Scientist: The surface this nanobody covers is a patch of strands, loops and short helices on a 2'-5' RNA ligase from Algoriphagus. Both chains are numbered sequentially, without an antibody numbering scheme.

The target is MKNMQKYFLAILPPQEFLEKVEELKLHLREKFNVKYALKSPAHVTVKMPFSYDEHKEEKLASMLQDFCSNKSTFGMRVKGVDTFGKRVIFLDIKAEQDLYTFQSDLKKFLKTQVHLPDELSDRNYHPHMTVAFKDLKRQIFEAVFQEVKEAKLESEFQVSELTLLKRLDGKWSPHMNFLLKN

The starting binder is EVQLVESGGGLVQAGDSLRLSCTASGRTSNLRAMAWFRQAPGKEREFVSVIWLSIRLGDYADSVRGRFSISADSAKNTVYLQMNSLKPEDTAVYYCAVQTKSGRGDVLGPDGYTHWGQGTQVTVSS

What are the outcomes based on?

Colleague: Structures and binding outcomes alike are computed estimates, and none has been measured. Each trial is compared with the baseline, the best design so far.

Scientist: What happens with phenylalanine in place of Leu53 and glutamate in place of Leu57, both in the binder's CDR2?

Colleague: The pair underperforms in silico. Leu53 lies against the target's Leu120 and Asn124, and Leu57 against its Arg87. Glutamate might seem a natural partner for arginine, but no reliable binding pose emerges, and neither mutation can be singled out.

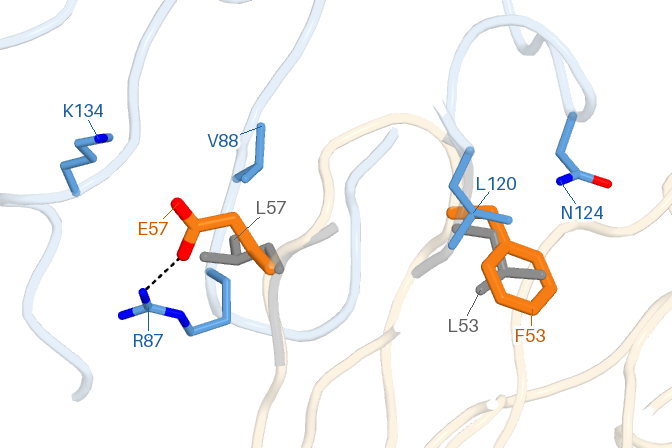
Phenylalanine in place of Leu53 and glutamate in place of Leu57 near target Arg87, Leu120 and Asn124, with old side chains gray, new ones orange and target residues blue. Here and below, any dashes link polar atoms that lie close in one sampled model; the text follows the consensus of the predictions, so the two can differ.

Scientist: And isoleucine in place of Ser29 in CDR1, with histidine in place of Lys101 in CDR3?

Colleague: Together they are predicted to impair binding. Position 29 only grazes the target either way. Lys101 rests on the target's Tyr100, whereas the shorter histidine finds no lasting partner. The binder's Arg56 also loses its salt bridge to target Glu119.

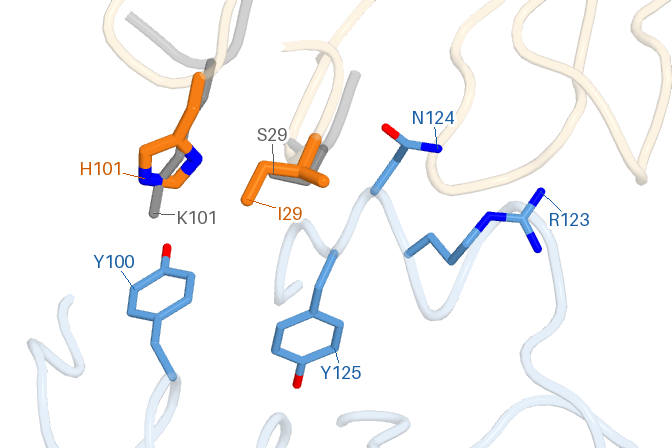
Isoleucine in place of Ser29 and histidine in place of Lys101 near target Tyr100, Arg123 and Asn124.

Scientist: What about lysine in place of Arg56, in CDR2?

Colleague: That underperforms in silico. Arginine pairs with the target's Glu119, while lysine leaves the pose uncertain. Evidently, keeping the positive charge is not enough.

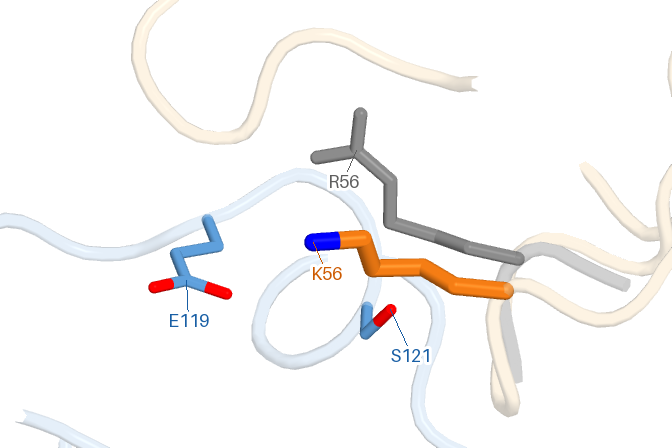
Lysine in place of Arg56 near target Glu119 and Ser121.

Scientist: How about isoleucine in place of Leu57, with tyrosine in place of Leu108 in CDR3?

Colleague: This pair outperforms the baseline in silico, and both mutations carry forward. Isoleucine keeps the contact with target Arg87 and adds Phe133. Leu108 has no stable partner, but tyrosine lies on the target's Gly85 and hydrogen-bonds to the Lys86 backbone. Glycine, lacking a side chain, plausibly leaves room for a flat ring.

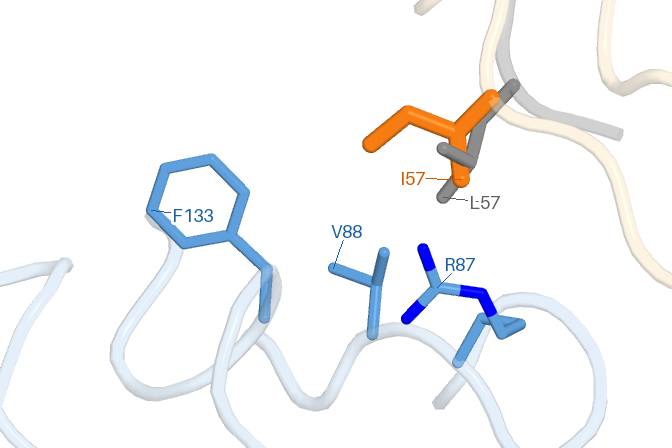
Isoleucine in place of Leu57 near target Arg87, Val88 and Phe133.

Scientist: Suppose CDR2 takes glutamine in place of Trp52 and valine in place of Ile57.

Colleague: That is predicted to impair binding severely. Trp52 spans the target's Phe84, Gly85 and Arg87, and Ile57 touches Arg87 and Phe133. With both shrunk, no dependable pose remains. Lost nonpolar surface is a likely cause, though their shares are unknown.

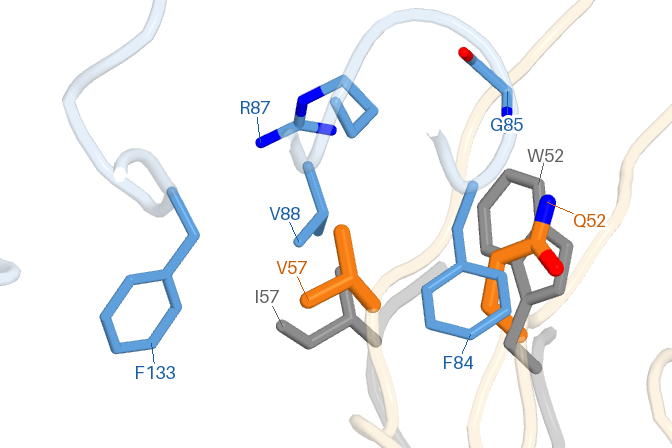
Glutamine in place of Trp52 and valine in place of Ile57 near target Phe84, Gly85, Arg87 and Phe133.

Scientist: In the same loop, arginine in place of Ile55 and asparagine in place of Asp59?

Colleague: Predicted binding is about level, so the baseline stays. Originally, Ile55 touches target Phe84 and Val88, and Asp59 touches Arg87. The variant docks differently: Arg55 contacts Leu12 and forms a salt bridge with Glu161, while Asn59 brushes Glu22. The tie therefore says little about the original site.

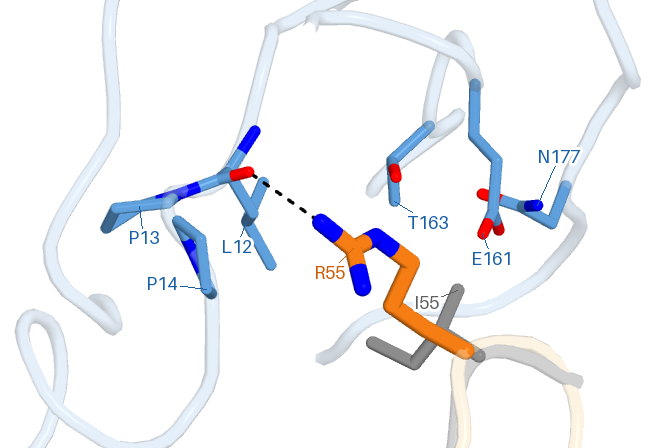
Arginine in place of Ile55 near target Leu12 and Glu161, with the old binder laid onto the new pose.

Scientist: What does arginine in place of Asn30 do in CDR1?

Colleague: It makes little difference in silico and is not kept. A backbone-mediated hydrogen bond with target Asn124 gives way to contact with Tyr100, and the binder's Asn77 loses its bond to Arg123. Gains and losses may cancel.

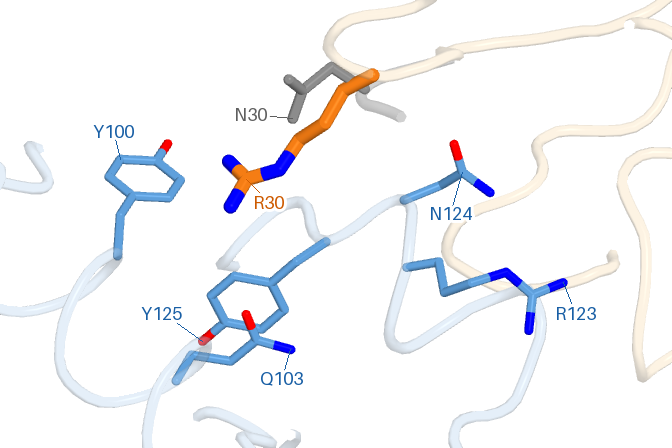
Arginine in place of Asn30 near target Tyr100, Arg123 and Asn124.

Scientist: And arginine in place of Asn30 together with histidine in place of Tyr108?

Colleague: The combination underperforms by a wide margin in silico. Where the baseline holds target Asn124, Gly85 and Lys86 through these positions, the variant has no trustworthy pose. Since the arginine alone is neutral, suspicion falls on losing the tyrosine.

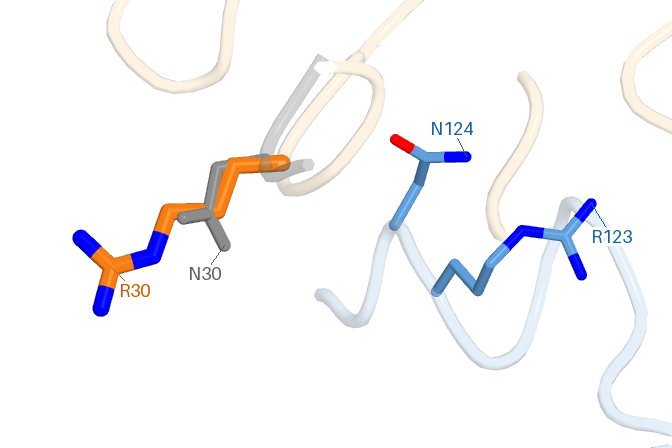
Arginine in place of Asn30 near target Arg123 and Asn124.

Scientist: What about just glutamine in place of Tyr108?

Colleague: It is predicted to impair binding. Glutamine keeps neither the contact with target Gly85 nor the bond to Lys86, and the binder's Trp52 slips off Arg87. New contacts elsewhere, with target Arg123 and Arg138, apparently cannot compensate.

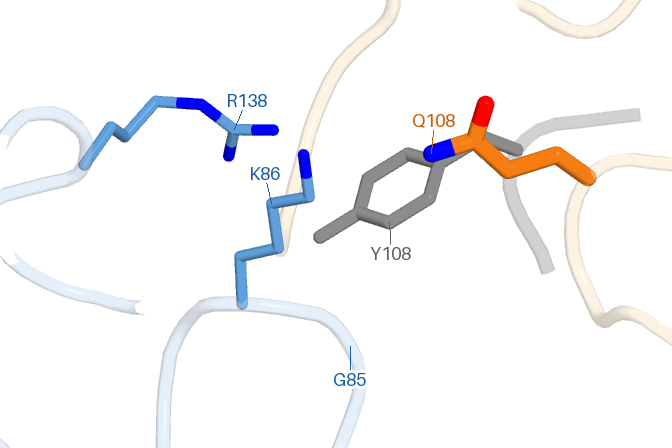
Glutamine in place of Tyr108 near target Gly85 and Lys86.

Scientist: And asparagine in place of Tyr108?

Colleague: Asparagine also underperforms in silico. It makes no persistent contact, which suggests that a polar group needs tyrosine's reach and broad ring to engage the target's Gly85 and Lys86.

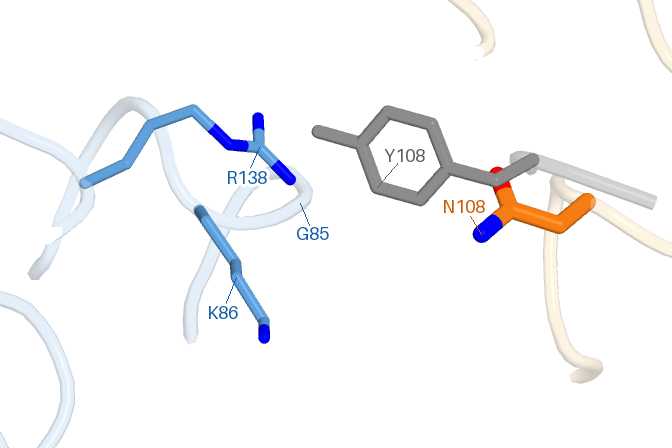
Asparagine in place of Tyr108 near target Gly85 and Lys86.

Scientist: How does CDR2 take valine in place of Leu53 and leucine in place of Arg56?

Colleague: These are predicted to improve binding, and both join the baseline. Valine still touches target Leu120 and Asn124, though the bond with Ser121 goes. Arg56 by now only skims Ser121, as does leucine, so no salt bridge is sacrificed. The binder's Thr28 and Leu31 gain contacts with Asn124, and its framework contacts around Leu120 and Arg123 rearrange. Slight reseating may explain the gain, but neither mutation is tested alone.

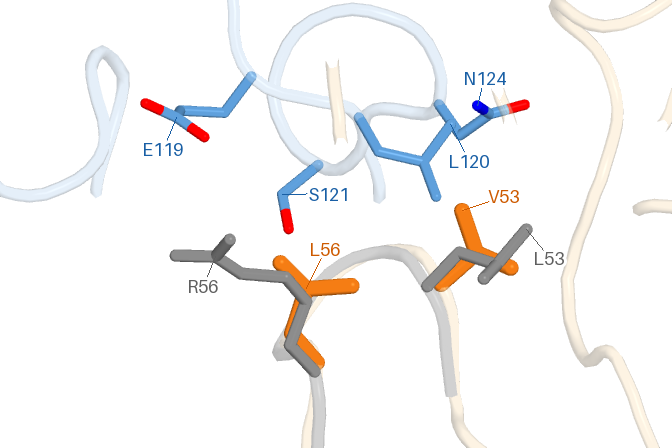
Valine in place of Leu53 and leucine in place of Arg56 near target Leu120, Ser121 and Asn124.

Scientist: What of tyrosine in place of Arg32, in CDR1?

Colleague: It outperforms the baseline in silico and is retained. Arginine hardly reaches the target's His126, whereas tyrosine settles against both His126 and Phe84, probably because a ring suits these aromatic neighbors. In CDR3, Lys101 gains a hydrogen bond to the target's Asn124 backbone, and Arg104 a salt bridge to Asp82.

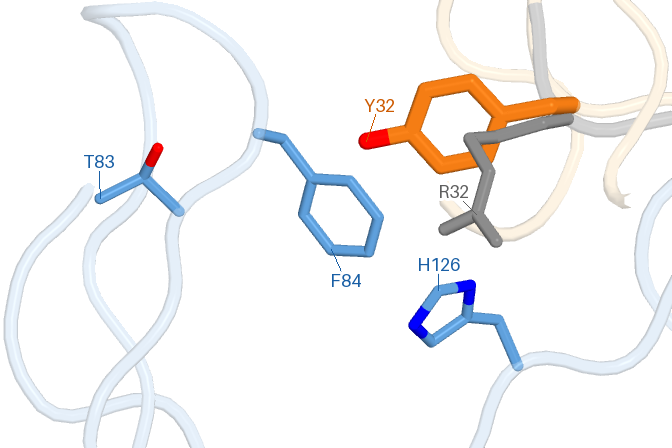
Tyrosine in place of Arg32 near target Phe84 and His126.

Scientist: Then glycine in place of Arg104?

Colleague: Predicted binding is essentially unchanged, and arginine stays. Glycine gives up the salt bridge to target Asp82 without replacing it, so that pairing seems to contribute little.

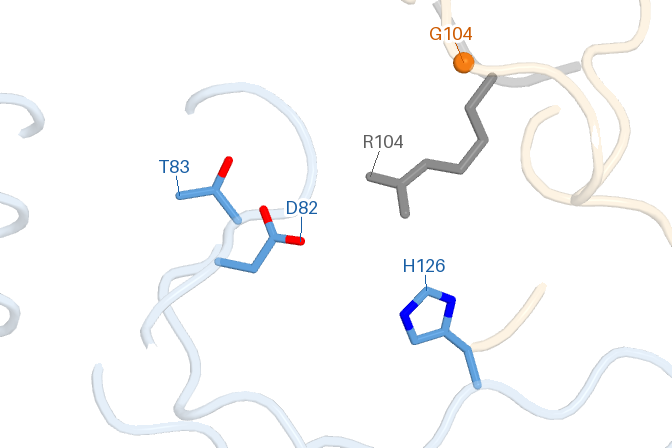
Glycine in place of Arg104 near target Asp82.

Scientist: What about lysine in place of Ile55?

Colleague: Lysine underperforms in silico. It keeps isoleucine's contact with target Phe84, adds Phe133 and hydrogen-bonds to Thr130. CDR2 gains other contacts too, but the binder's Lys101 lets go of Asn124. That loss, or placing a charge among nonpolar rings in this pose, may outweigh the additions.

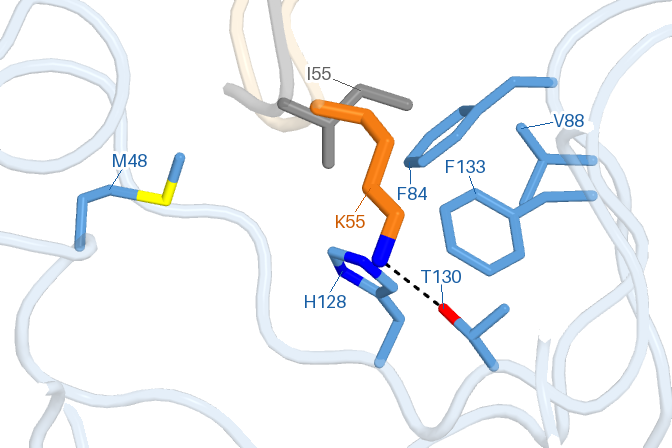
Lysine in place of Ile55 near target Phe84, Thr130 and Phe133.

Scientist: And proline in place of Val53, with phenylalanine in place of Tyr108?

Colleague: The two together are predicted to impair binding. Proline trades target Leu120 for backbone bonding with Ser121, while keeping Asn124. Phenylalanine still covers Gly85 but lacks the hydroxyl to bond with Lys86. The binder's Trp52 also leaves Arg87, although neighboring residues gain contacts. Either mutation could be responsible.

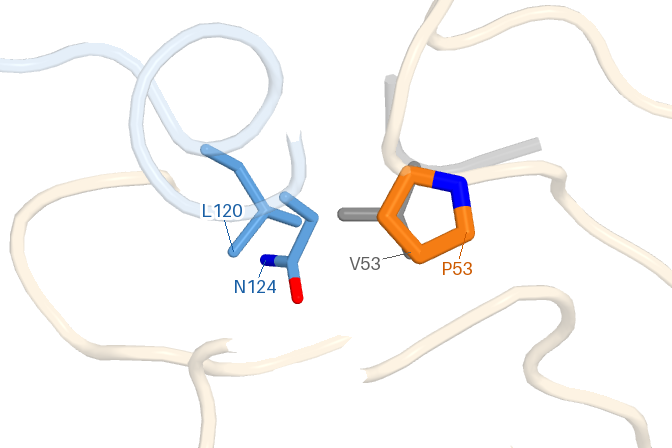
Proline in place of Val53 near target Leu120 and Asn124.

Scientist: Which design is best overall?

Colleague: The one carrying Tyr32, Val53, Leu56, Ile57 and Tyr108. It far outperforms the start in silico, with a confidently modelled interface.

Its sequence is EVQLVESGGGLVQAGDSLRLSCTASGRTSNLYAMAWFRQAPGKEREFVSVIWVSILIGDYADSVRGRFSISADSAKNTVYLQMNSLKPEDTAVYYCAVQTKSGRGDVYGPDGYTHWGQGTQVTVSS

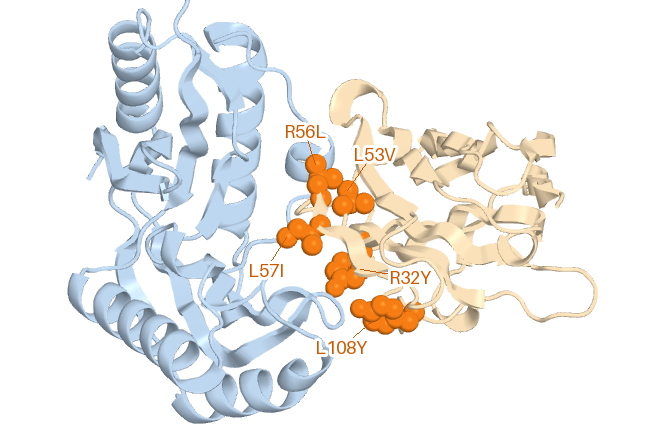
The final complex, with the target pale blue, the binder pale orange and side chains that differ from the start as orange spheres.

Scientist: So what does this target want from a binder?

Colleague: The predictions favor aromatic side chains around the target's Phe84 to Arg87 stretch: binder Tyr32 against Phe84 and His126, Trp52 across Phe84, Gly85 and Arg87, and Tyr108 on Gly85, bonding to the Lys86 backbone. They also favor aliphatic residues at binder positions 53 and 55, against target Leu120 and Phe84 respectively. The target's Asn124 gathers hydrogen bonds from CDR1 and Lys101.

Salt bridges from binder positions 56 and 104 appear dispensable. The predictions argue against smaller polar residues at 108, lysine at 55 or 56, and shrinking 52 and 57 together.